# Reading a nanobody interface with a polyketide cyclase, one change at a time

The target is a polyketide cyclase from Actinomycetota, possibly a single domain of the full protein.

Target sequence: MGTVRRFGFIECDADTVWAFVGAPERLHEWFPITSCRVEGNKRWIVLAAGITFEEDIVTLDHDLRRFQYKIVNNPLITFHLGTVDVIPDGPNRCLLMYSTDMEPEVLALPIGGAAGVGIAKVKEMFDRK

Starting nanobody: EVQLLESGGGEVQPGGSLRLSCAASGFSVGMYIMSWYRQAPGKQREWVSIIYTDKSTRYAESVKGRFTISRDNAKNTLYLQMSSLRAEDTAVYYCARHDLVRDRGMLALEIYWGQGTLVTVKP

Co-folded model of the target and the binder:
Amino acid sequence: MGTVRRFGFIECDADTVWAFVGAPERLHEWFPITSCRVEGNKRWIVLAAGITFEEDIVTLDHDLRRFQYKIVNNPLITFHLGTVDVIPDGPNRCLLMYSTDMEPEVLALPIGGAAGVGIAKVKEMFDRK
Amino acid sequence: EVQLLESGGGEVQPGGSLRLSCAASGFSVGMYIMSWYRQAPGKQREWVSIIYTDKSTRYAESVKGRFTISRDNAKNTLYLQMSSLRAEDTAVYYCARHDLVRDRGMLALEIYWGQGTLVTVKP
């Protein structure tokens, strides 16, 4: 089991950040993938070389500000759980956390790197001037 | 510099057995996720079997119980042992190495293919 976590403080209130990162169909606007689409509890993401991952949306909890998803129907991946959390830190700042638990574990590090890029993008978009 | 060279294909009667080999160079087979795919005439390439870095394996439903993937790290070679062969197993078989990488800032899944080896199961 591989596990990675990336995080960053966003100089913006939790509800505003959550409205963006807690919208599963908007992932390509901040995570480094080509595109994505959502139908019901399914999401399909397209990677740079055109490979598509099919995902189940497992948790979307607006009270916790937690989103979890799993990659499914993939011969490479036997287990995956992605977790996005937004945790308030006062009225004008929040902690954005993005973690991945995965088998095979060698795949967790590239996803962790992509999560770091995504968090940096959210910070760029939302930090107060 | 990554090279994958399959061998061991040929003609076989139904119910027969065949062992495919994939000689790798430019990397160590034990350090990567390795797999076999096949492509029958007029069809898309389909996944057959996979071996992970921890030596765990998975198989497509159509070949479970008949095919066994393995590797020999000392010879840097991937194998597919095929038994109880059927006409529908006729295909070009490809060895593959998988990488999940970041390329130019984007997440990508790269696949390195061998040249293929033909397996023909006579009707």
């Amino acid at each position: 089991m591989g596990t990675v976590r990336r995080f960053g403080f966003i100089e913006c209130d939790a509800d505003t950040v959550w409205a963006f990162v807690g919208a599963p169909e908007r992932l390509h606007e901040w995570f480094p993938i080509t595109s994505c689409r959502v139908e019901g509890n399914k999401r399909w993401i397209v990677l740079a070389a055109g490979i598509t991952f099919e995902e189940d949306i497992v948790t979307l909890d607006h009270d916790l500000r937690r989103f979890q998803y799993k990659i499914v129907n993939n011969p490479l991946i036997t287990f995956h759980l992605g977790t996005v959390d937004v945790i308030p830190d006062g009225p004008n700042r929040c902690l954005l956390m993005y973690s991945t638990d995965m088998e095979p574990e060698v795949l967790a590090l590239p996803i962790g790197g992509a999560a770091g890029v995504g968090i940096a993008k959210v910070k760029e978009m939302f930090d107060r001037k | 510099e990554v090279q994958l060279l399959e061998s061991g294909g040929g003609e076989v009667q139904p119910g027969g057995s065949l062992r495919l080999s994939c000689a790798a160079s430019g990397f160590s087979v034990g350090m990567y996720i390795m797999s076999w795919y096949r492509q029958a005439p007029g069809k898309q390439r389909e996944w057959v079997s996979i071996i992970y870095t921890d030596k765990s394996t998975r198989y497509a439903e159509s070949v479970k119980g008949r095919f066994t993937i393995s590797r020999d790290n000392a010879k840097n070679t991937l194998y597919l042992q095929m038994s109880s062969l059927r006409a529908e197993d006729t295909a070009v078989y490809y060895c593959a190495r998988h990488d999940l990488v970041r390329d130019r800032g984007m997440l990508a899944l790269e696949i390195y293919w061998g040249q293929g080896t033909l397996v023909t199961v006579k009707p």

The site on the target is largely nonpolar. It combines a helical face from Val106 to Val117, strand residues such as Leu47, Ile51 and Phe53, and loops around Pro32, Ala48 and Leu76.

Every structure and binding effect here is a computational prediction, not a measurement. Each variant makes one change to the baseline, the best design so far. Numbering is sequential along each chain and follows no antibody scheme.

## H98F

Problem: True or false: relative to the baseline, H98F would favor binding.

Solution: False; it is predicted to disfavor binding. Binder His98, in CDR3, rests against target Leu76. Phenylalanine offers a larger ring without polar nitrogens, but the variant has no reliable pose to show why it fares worse.

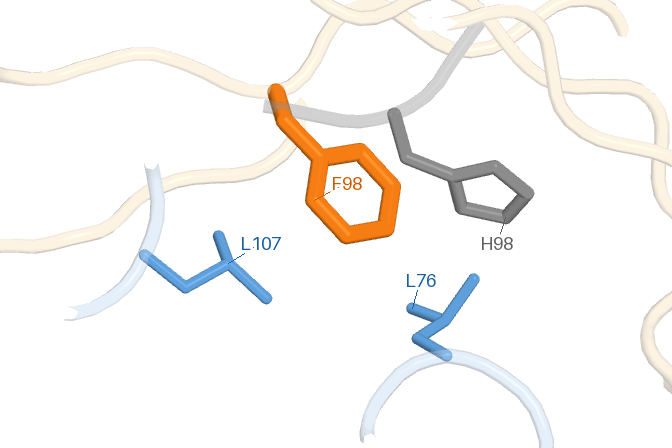
H98F near target Leu76 and Leu107, with the old side chain gray, the new one orange and target residues blue. The close-ups each come from a single predicted structure, whose polar contacts are dashed; a bond that most other predictions lack is treated as absent in the text.

## A108V

Problem: True or false: A108V would cost the nanobody some binding.

Solution: True, predicted binding drops. Binder Ala108, in CDR3, only grazes target Leu47, Ala48 and Ala49. Valine's branch may need more room than exists there, though the variant cannot be placed with confidence.

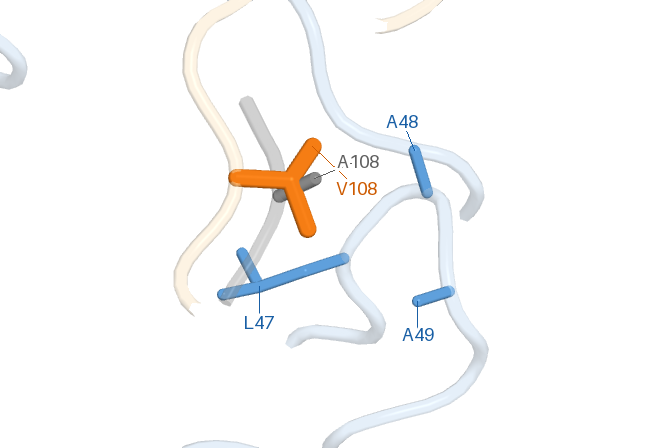
A108V laid onto the baseline's pose, beside target Leu47, Ala48 and Ala49.

## L100I

Problem: What's the binding outcome of L100I?

Solution: A predicted reduction. Binder Leu100, in CDR3, nestles against Leu107, Pro110 and Ile111 of the target helix. The isoleucine variant's pose is uncertain, but since both side chains are similarly greasy, shape probably matters.

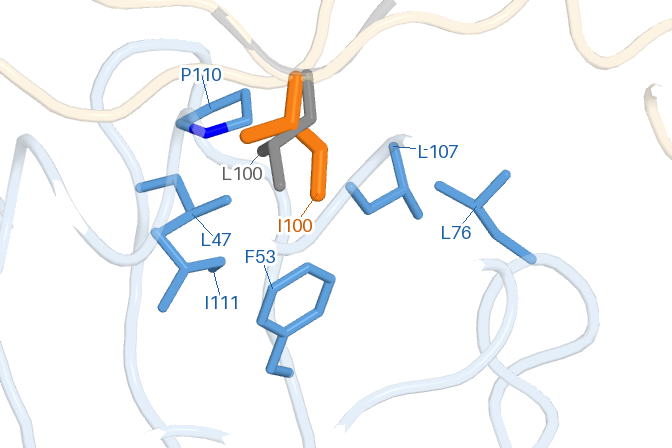
L100I among target Leu47, Phe53, Leu76, Leu107, Pro110 and Ile111.

## L107F

Problem: Is the L107F version a better binder than the baseline?

Solution: No, it is predicted to be poorer. Binder Leu107, in CDR3, forms backbone-to-backbone hydrogen bonds with target Pro32 and Ala48 and leans on target Leu47 and Pro110. A rigid ring may suit this spot less well, although no dependable pose confirms that.

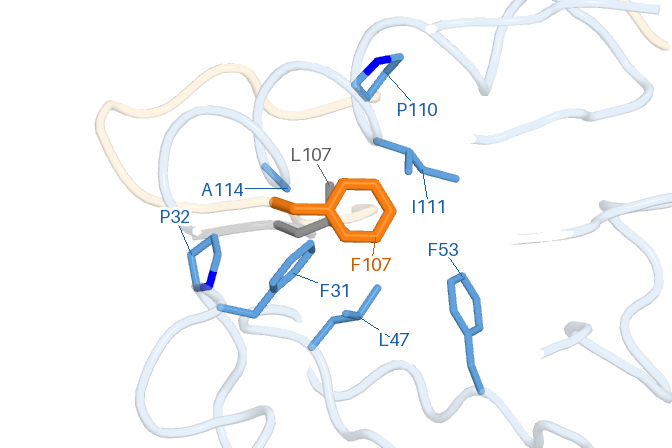
L107F with target residues including Phe31, Pro32, Leu47 and Pro110.

## R58Y

Problem: Would R58Y compromise the nanobody's hold on the target?

Solution: Yes, the modelled hold weakens. Binder Arg58, in CDR2, hydrogen-bonds to the backbone of target Pro75 and lies against that proline and Thr78. Tyrosine may be unable to stand in for this long, flexible donor, but its placement is unresolved.

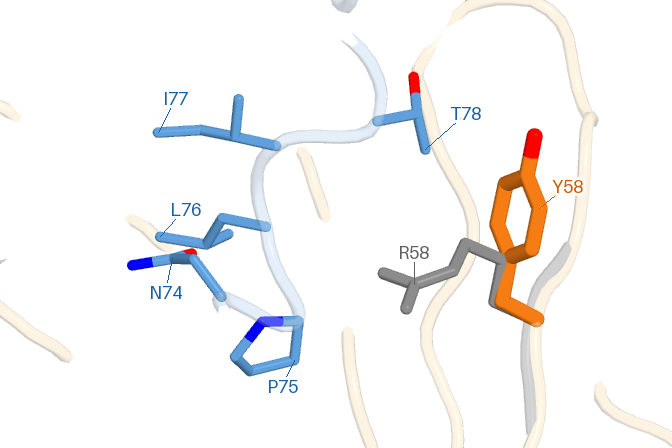
R58Y laid onto the baseline's pose, beside target Asn74 through Thr78.

## R102L

Problem: Is R102L better, worse or the same as the baseline for binding?

Solution: Far better, by prediction. Like the arginine it replaces, binder Leu102 in CDR3 covers target Gly113 and Ala114. These small residues leave a shallow, uncharged patch of helix, which plausibly suits leucine more than a long, charged side chain. Binder Leu107 also gains contact with target Phe31 and Ala114. R102L is carried forward into the baseline.

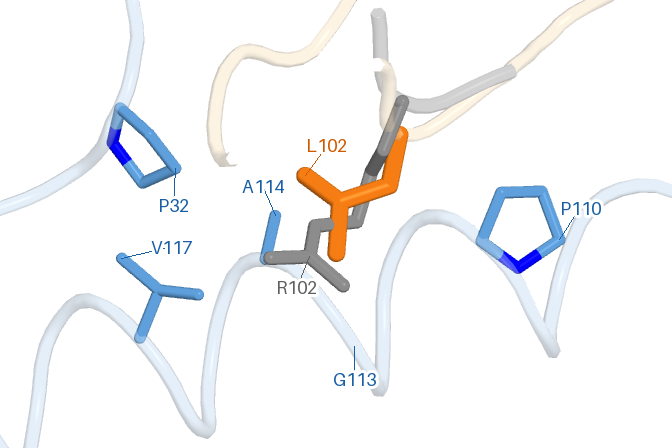
R102L near target Pro32, Pro110, Gly113, Ala114 and Val117.

## L100Y

Problem: True or false: relative to the baseline, L100Y would favor binding.

Solution: False; it is predicted to disfavor binding strongly. Binder Leu100 fits against the target helix, whereas tyrosine yields no trustworthy pose. Together with L100I, this suggests a space shaped for leucine, with little tolerance for a bulky, polar-tipped ring.

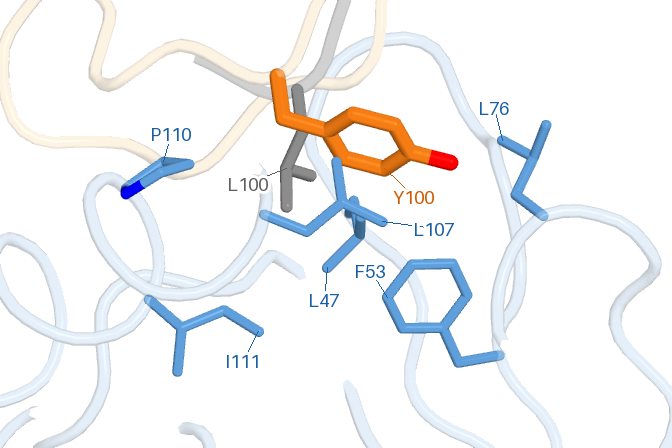
L100Y among target Leu47, Phe53, Leu76, Leu107, Pro110 and Ile111.

## L109I

Problem: True or false: L109I would cost the nanobody some binding.

Solution: True, computed binding falls. Binder Leu109, in CDR3, spans target Ile51 and Leu76. Isoleucine keeps Ile51 but trades Leu76 for Phe53, and binder Leu107 loses target Pro110. Branching nearer the backbone may shift how the loop sits.

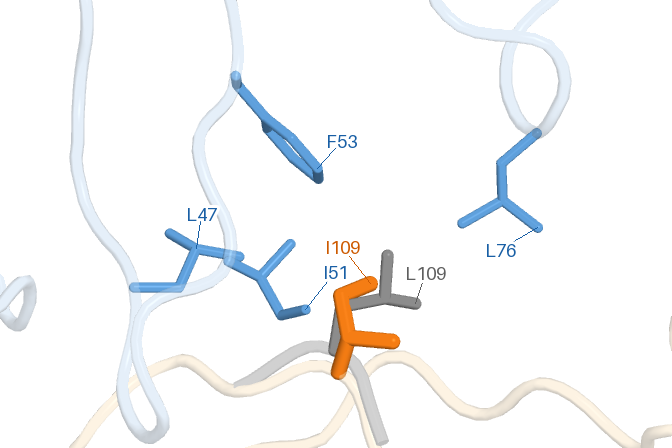
L109I beside target Leu47, Ile51, Phe53 and Leu76.

## G105Y

Problem: What's the binding outcome of G105Y?

Solution: A reduction is expected. Binder Gly105, in CDR3, skims target Pro32 and Val117, while tyrosine skims only Pro32. Binder Met106 picks up target Thr34, but binder Leu107 loses target Phe31. Glycine's backbone freedom may help position these neighbors.

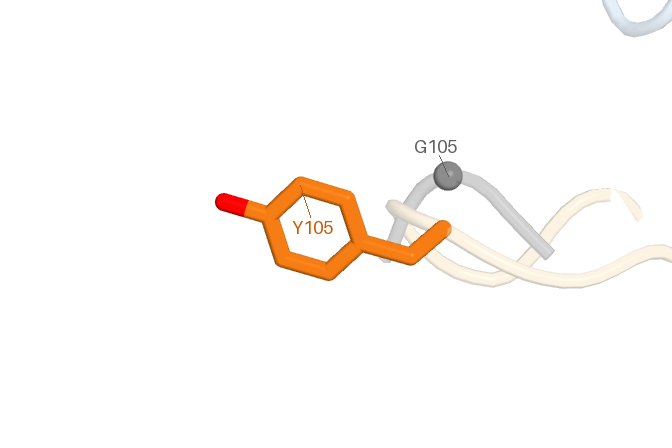
G105Y, with no target residue close enough to be drawn.

## V101W

Problem: Does V101W make a better binder than the baseline?

Solution: No, it makes a poorer one in the prediction. At this CDR3 position, valine and tryptophan both merely brush target Pro110, so the contacts do not explain the result.

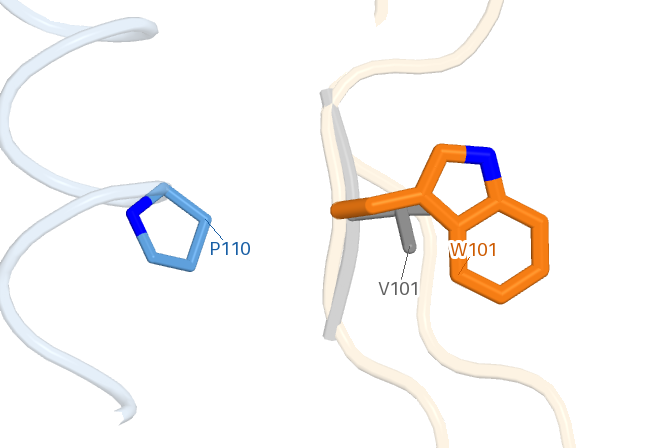
V101W beside target Pro110.

## L107V

Problem: Would L107V compromise the nanobody's hold?

Solution: Yes, the predicted loss is large. Binder Val107 keeps the backbone hydrogen bonds to target Pro32 and Ala48, but its packing moves from target Phe31, Pro110 and Ala114 to Pro32, Ile33 and Leu47. Valine appears too short to reach the helix.

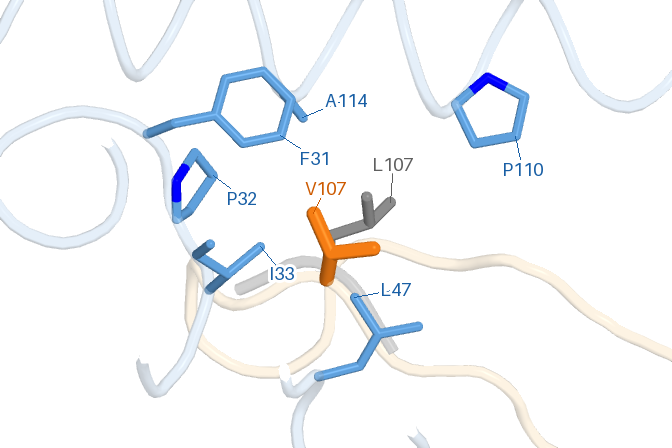
L107V among target Phe31, Pro32, Ile33, Leu47, Pro110 and Ala114.

## L102W

Problem: Is L102W better, worse or the same for binding?

Solution: Far worse, as modelled. Binder Leu102 covers target Gly113 and Ala114, while tryptophan meets Val117 instead. Binder Leu100 loses target Pro110, and binder Leu107 loses target Phe31 and Ala114. The large ring seems to unsettle CDR3 along the helix, so hydrophobicity alone is probably not enough.

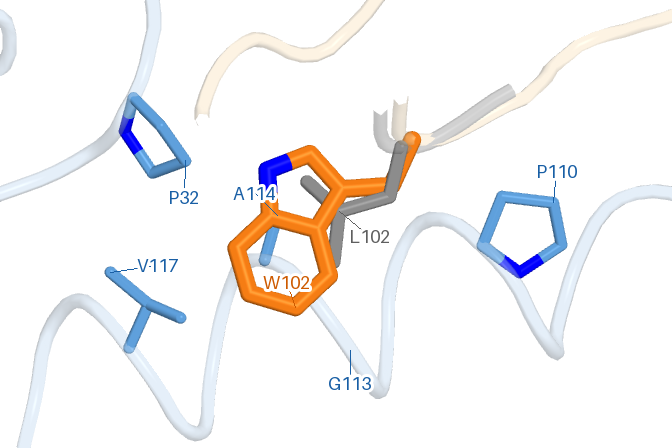
L102W near target Pro32, Pro110, Gly113, Ala114 and Val117.

## L109V

Problem: True or false: relative to the baseline, L109V would favor binding.

Solution: False; it is expected to disfavor binding. Like isoleucine, valine keeps target Ile51 and exchanges Leu76 for Phe53. Target Pro75 also loses its contact with binder Trp47 and its hydrogen bond from binder Arg58. Both replacements suggest that leucine's reach to target Leu76 matters.

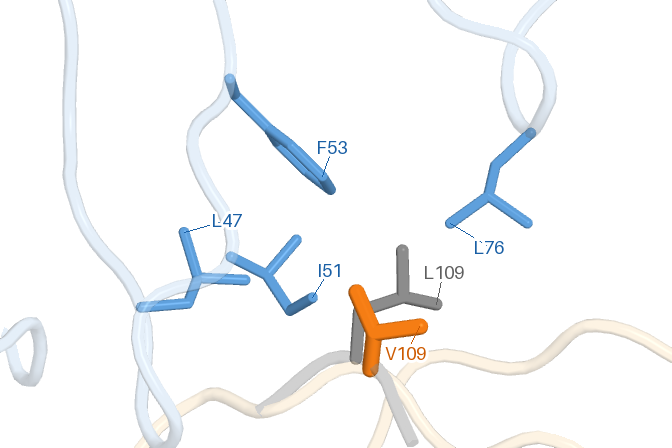
L109V beside target Leu47, Ile51, Phe53 and Leu76.

## T53P

Problem: True or false: T53P would cost the nanobody some binding.

Solution: False; it gains predicted binding. Binder Thr53, in CDR2, has no consistent partner, whereas proline's nonpolar ring settles against target Val106. Binder Ile50 adds target Pro75. Binder Tyr52 gives up target Thr78 but recovers a hydrogen bond to the backbone of target Leu76, also seen in the starting design. Proline may help both by packing and by stiffening the loop. T53P joins R102L in the baseline.

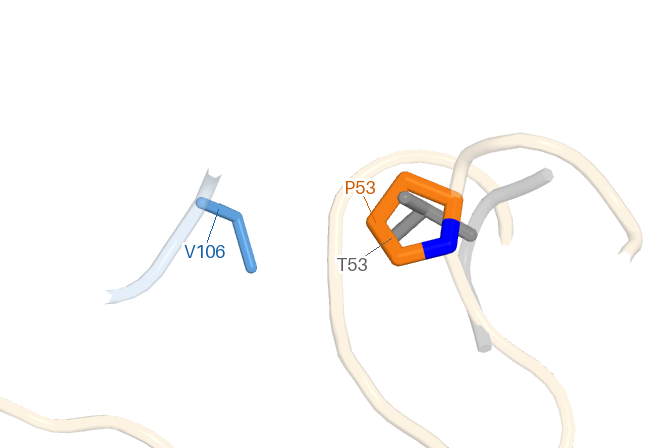
T53P beside target Val106.

## R58H

Problem: What's the binding outcome of R58H?

Solution: A large predicted reduction. Binder Arg58 hydrogen-bonds to the backbone of target Pro75 and rests on Thr78, while histidine makes only glancing contact with Pro75. As with R58Y, the likely lesson is that a ring cannot match arginine's flexible reach.

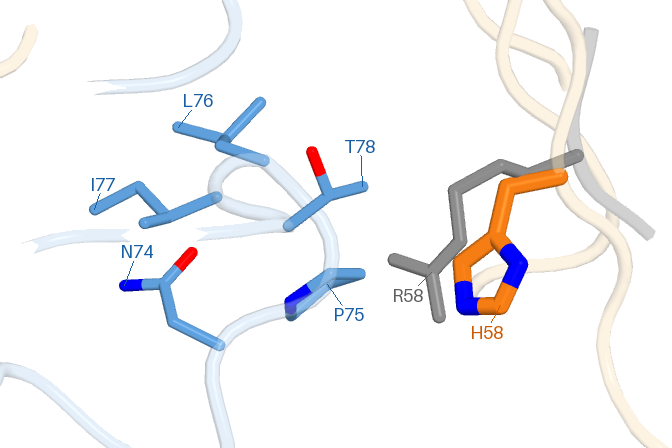
R58H beside target Asn74 through Thr78.

## E110R

Problem: Is the E110R version a better binder than the baseline?

Solution: No, they are predicted to be on par. Neither glutamate nor arginine at this CDR3 position makes lasting contact with the target, which may be why reversing the charge matters so little. The baseline keeps Glu110.

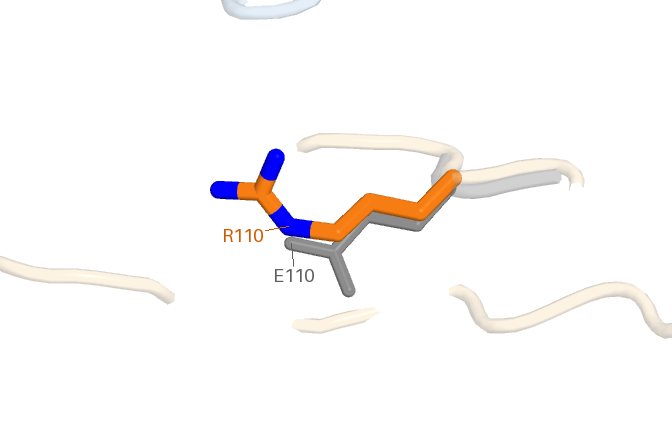
E110R, with no target residue near enough to be shown.

## V101M

Problem: Would V101M compromise the nanobody's hold?

Solution: Unlikely; the computed hold stays about the same. Methionine, like valine, only grazes target Pro110. Binder Leu107 adds contact with target Leu47, without evident benefit. The baseline keeps Val101.

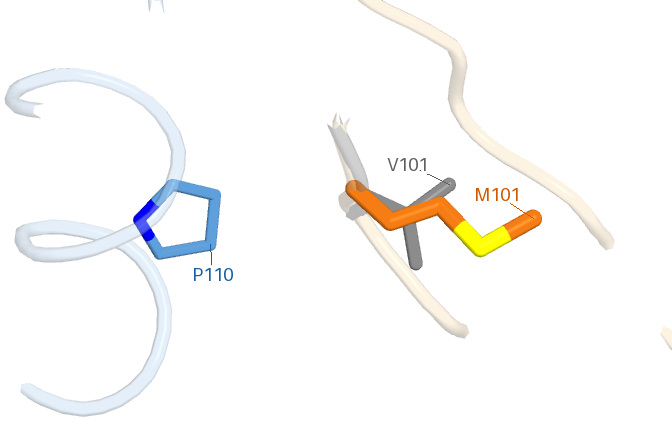
V101M beside target Pro110.

## L107W

Problem: Is L107W better, worse or the same as the baseline?

Solution: Far worse in predicted binding. Binder Trp107 keeps the backbone hydrogen bonds and the contacts with target Phe31 and Ala114. It loses target Pro110 and adds Pro32, Ile33, Ile45, Leu47, Phe53 and Ile111. Such broad contact does not itself explain the drop, though it may reflect crowding. With phenylalanine and valine also poorer, leucine's size and shape seem to fit best.

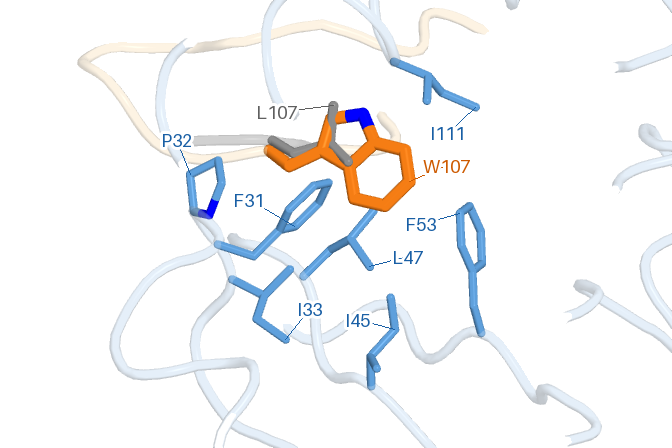
L107W among target Phe31, Pro32, Ile33, Ile45, Leu47, Phe53 and Ile111.

## The resulting design

The best design overall carries R102L and T53P. It is predicted to bind far better than the start, and its interface is modelled with confidence.

Final nanobody: EVQLLESGGGEVQPGGSLRLSCAASGFSVGMYIMSWYRQAPGKQREWVSIIYPDKSTRYAESVKGRFTISRDNAKNTLYLQMSSLRAEDTAVYYCARHDLVLDRGMLALEIYWGQGTLVTVKP

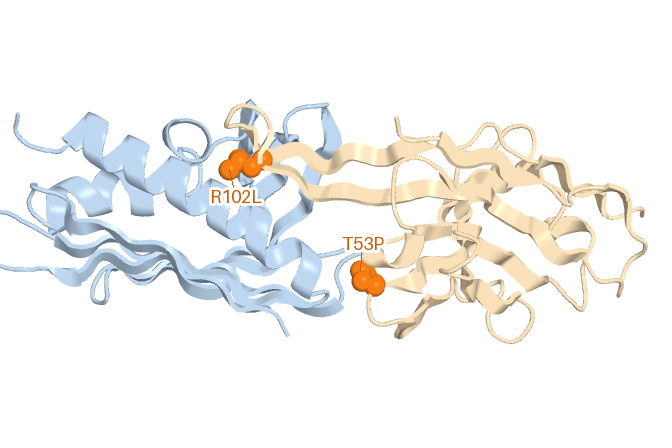
The whole final complex, with the target pale blue, the binder pale orange and the side chains from T53P and R102L as orange spheres.

## What this target wants from a binder

The predictions favor medium-sized nonpolar side chains across CDR3, with leucine preferred over every alternative tried at binder positions 100, 102, 107 and 109. Binder Leu100 and Leu102 cover the target helix, and binder Leu109 joins target Ile51, Phe53 and Leu76. Binder Leu107 links the helix to target Phe31 while its backbone pairs with target Pro32 and Ala48.

In CDR2, they favor binder Pro53 against target Val106 and the long hydrogen-bond donor Arg58 at the backbone of target Pro75. Binder Trp47, Ile50, Tyr52 and His98 also meet the target's Pro75 and Leu76 loop, though of these only His98 is varied, and it outperforms phenylalanine.

The predictions also favor keeping binder Gly105 and Ala108 small, while tolerating methionine at binder position 101 and arginine at 110. They argue against side chains that branch next to the backbone at binder positions 100, 107, 108 and 109, and against adding bulky aromatic rings to CDR3, especially at 100, 102 and 107.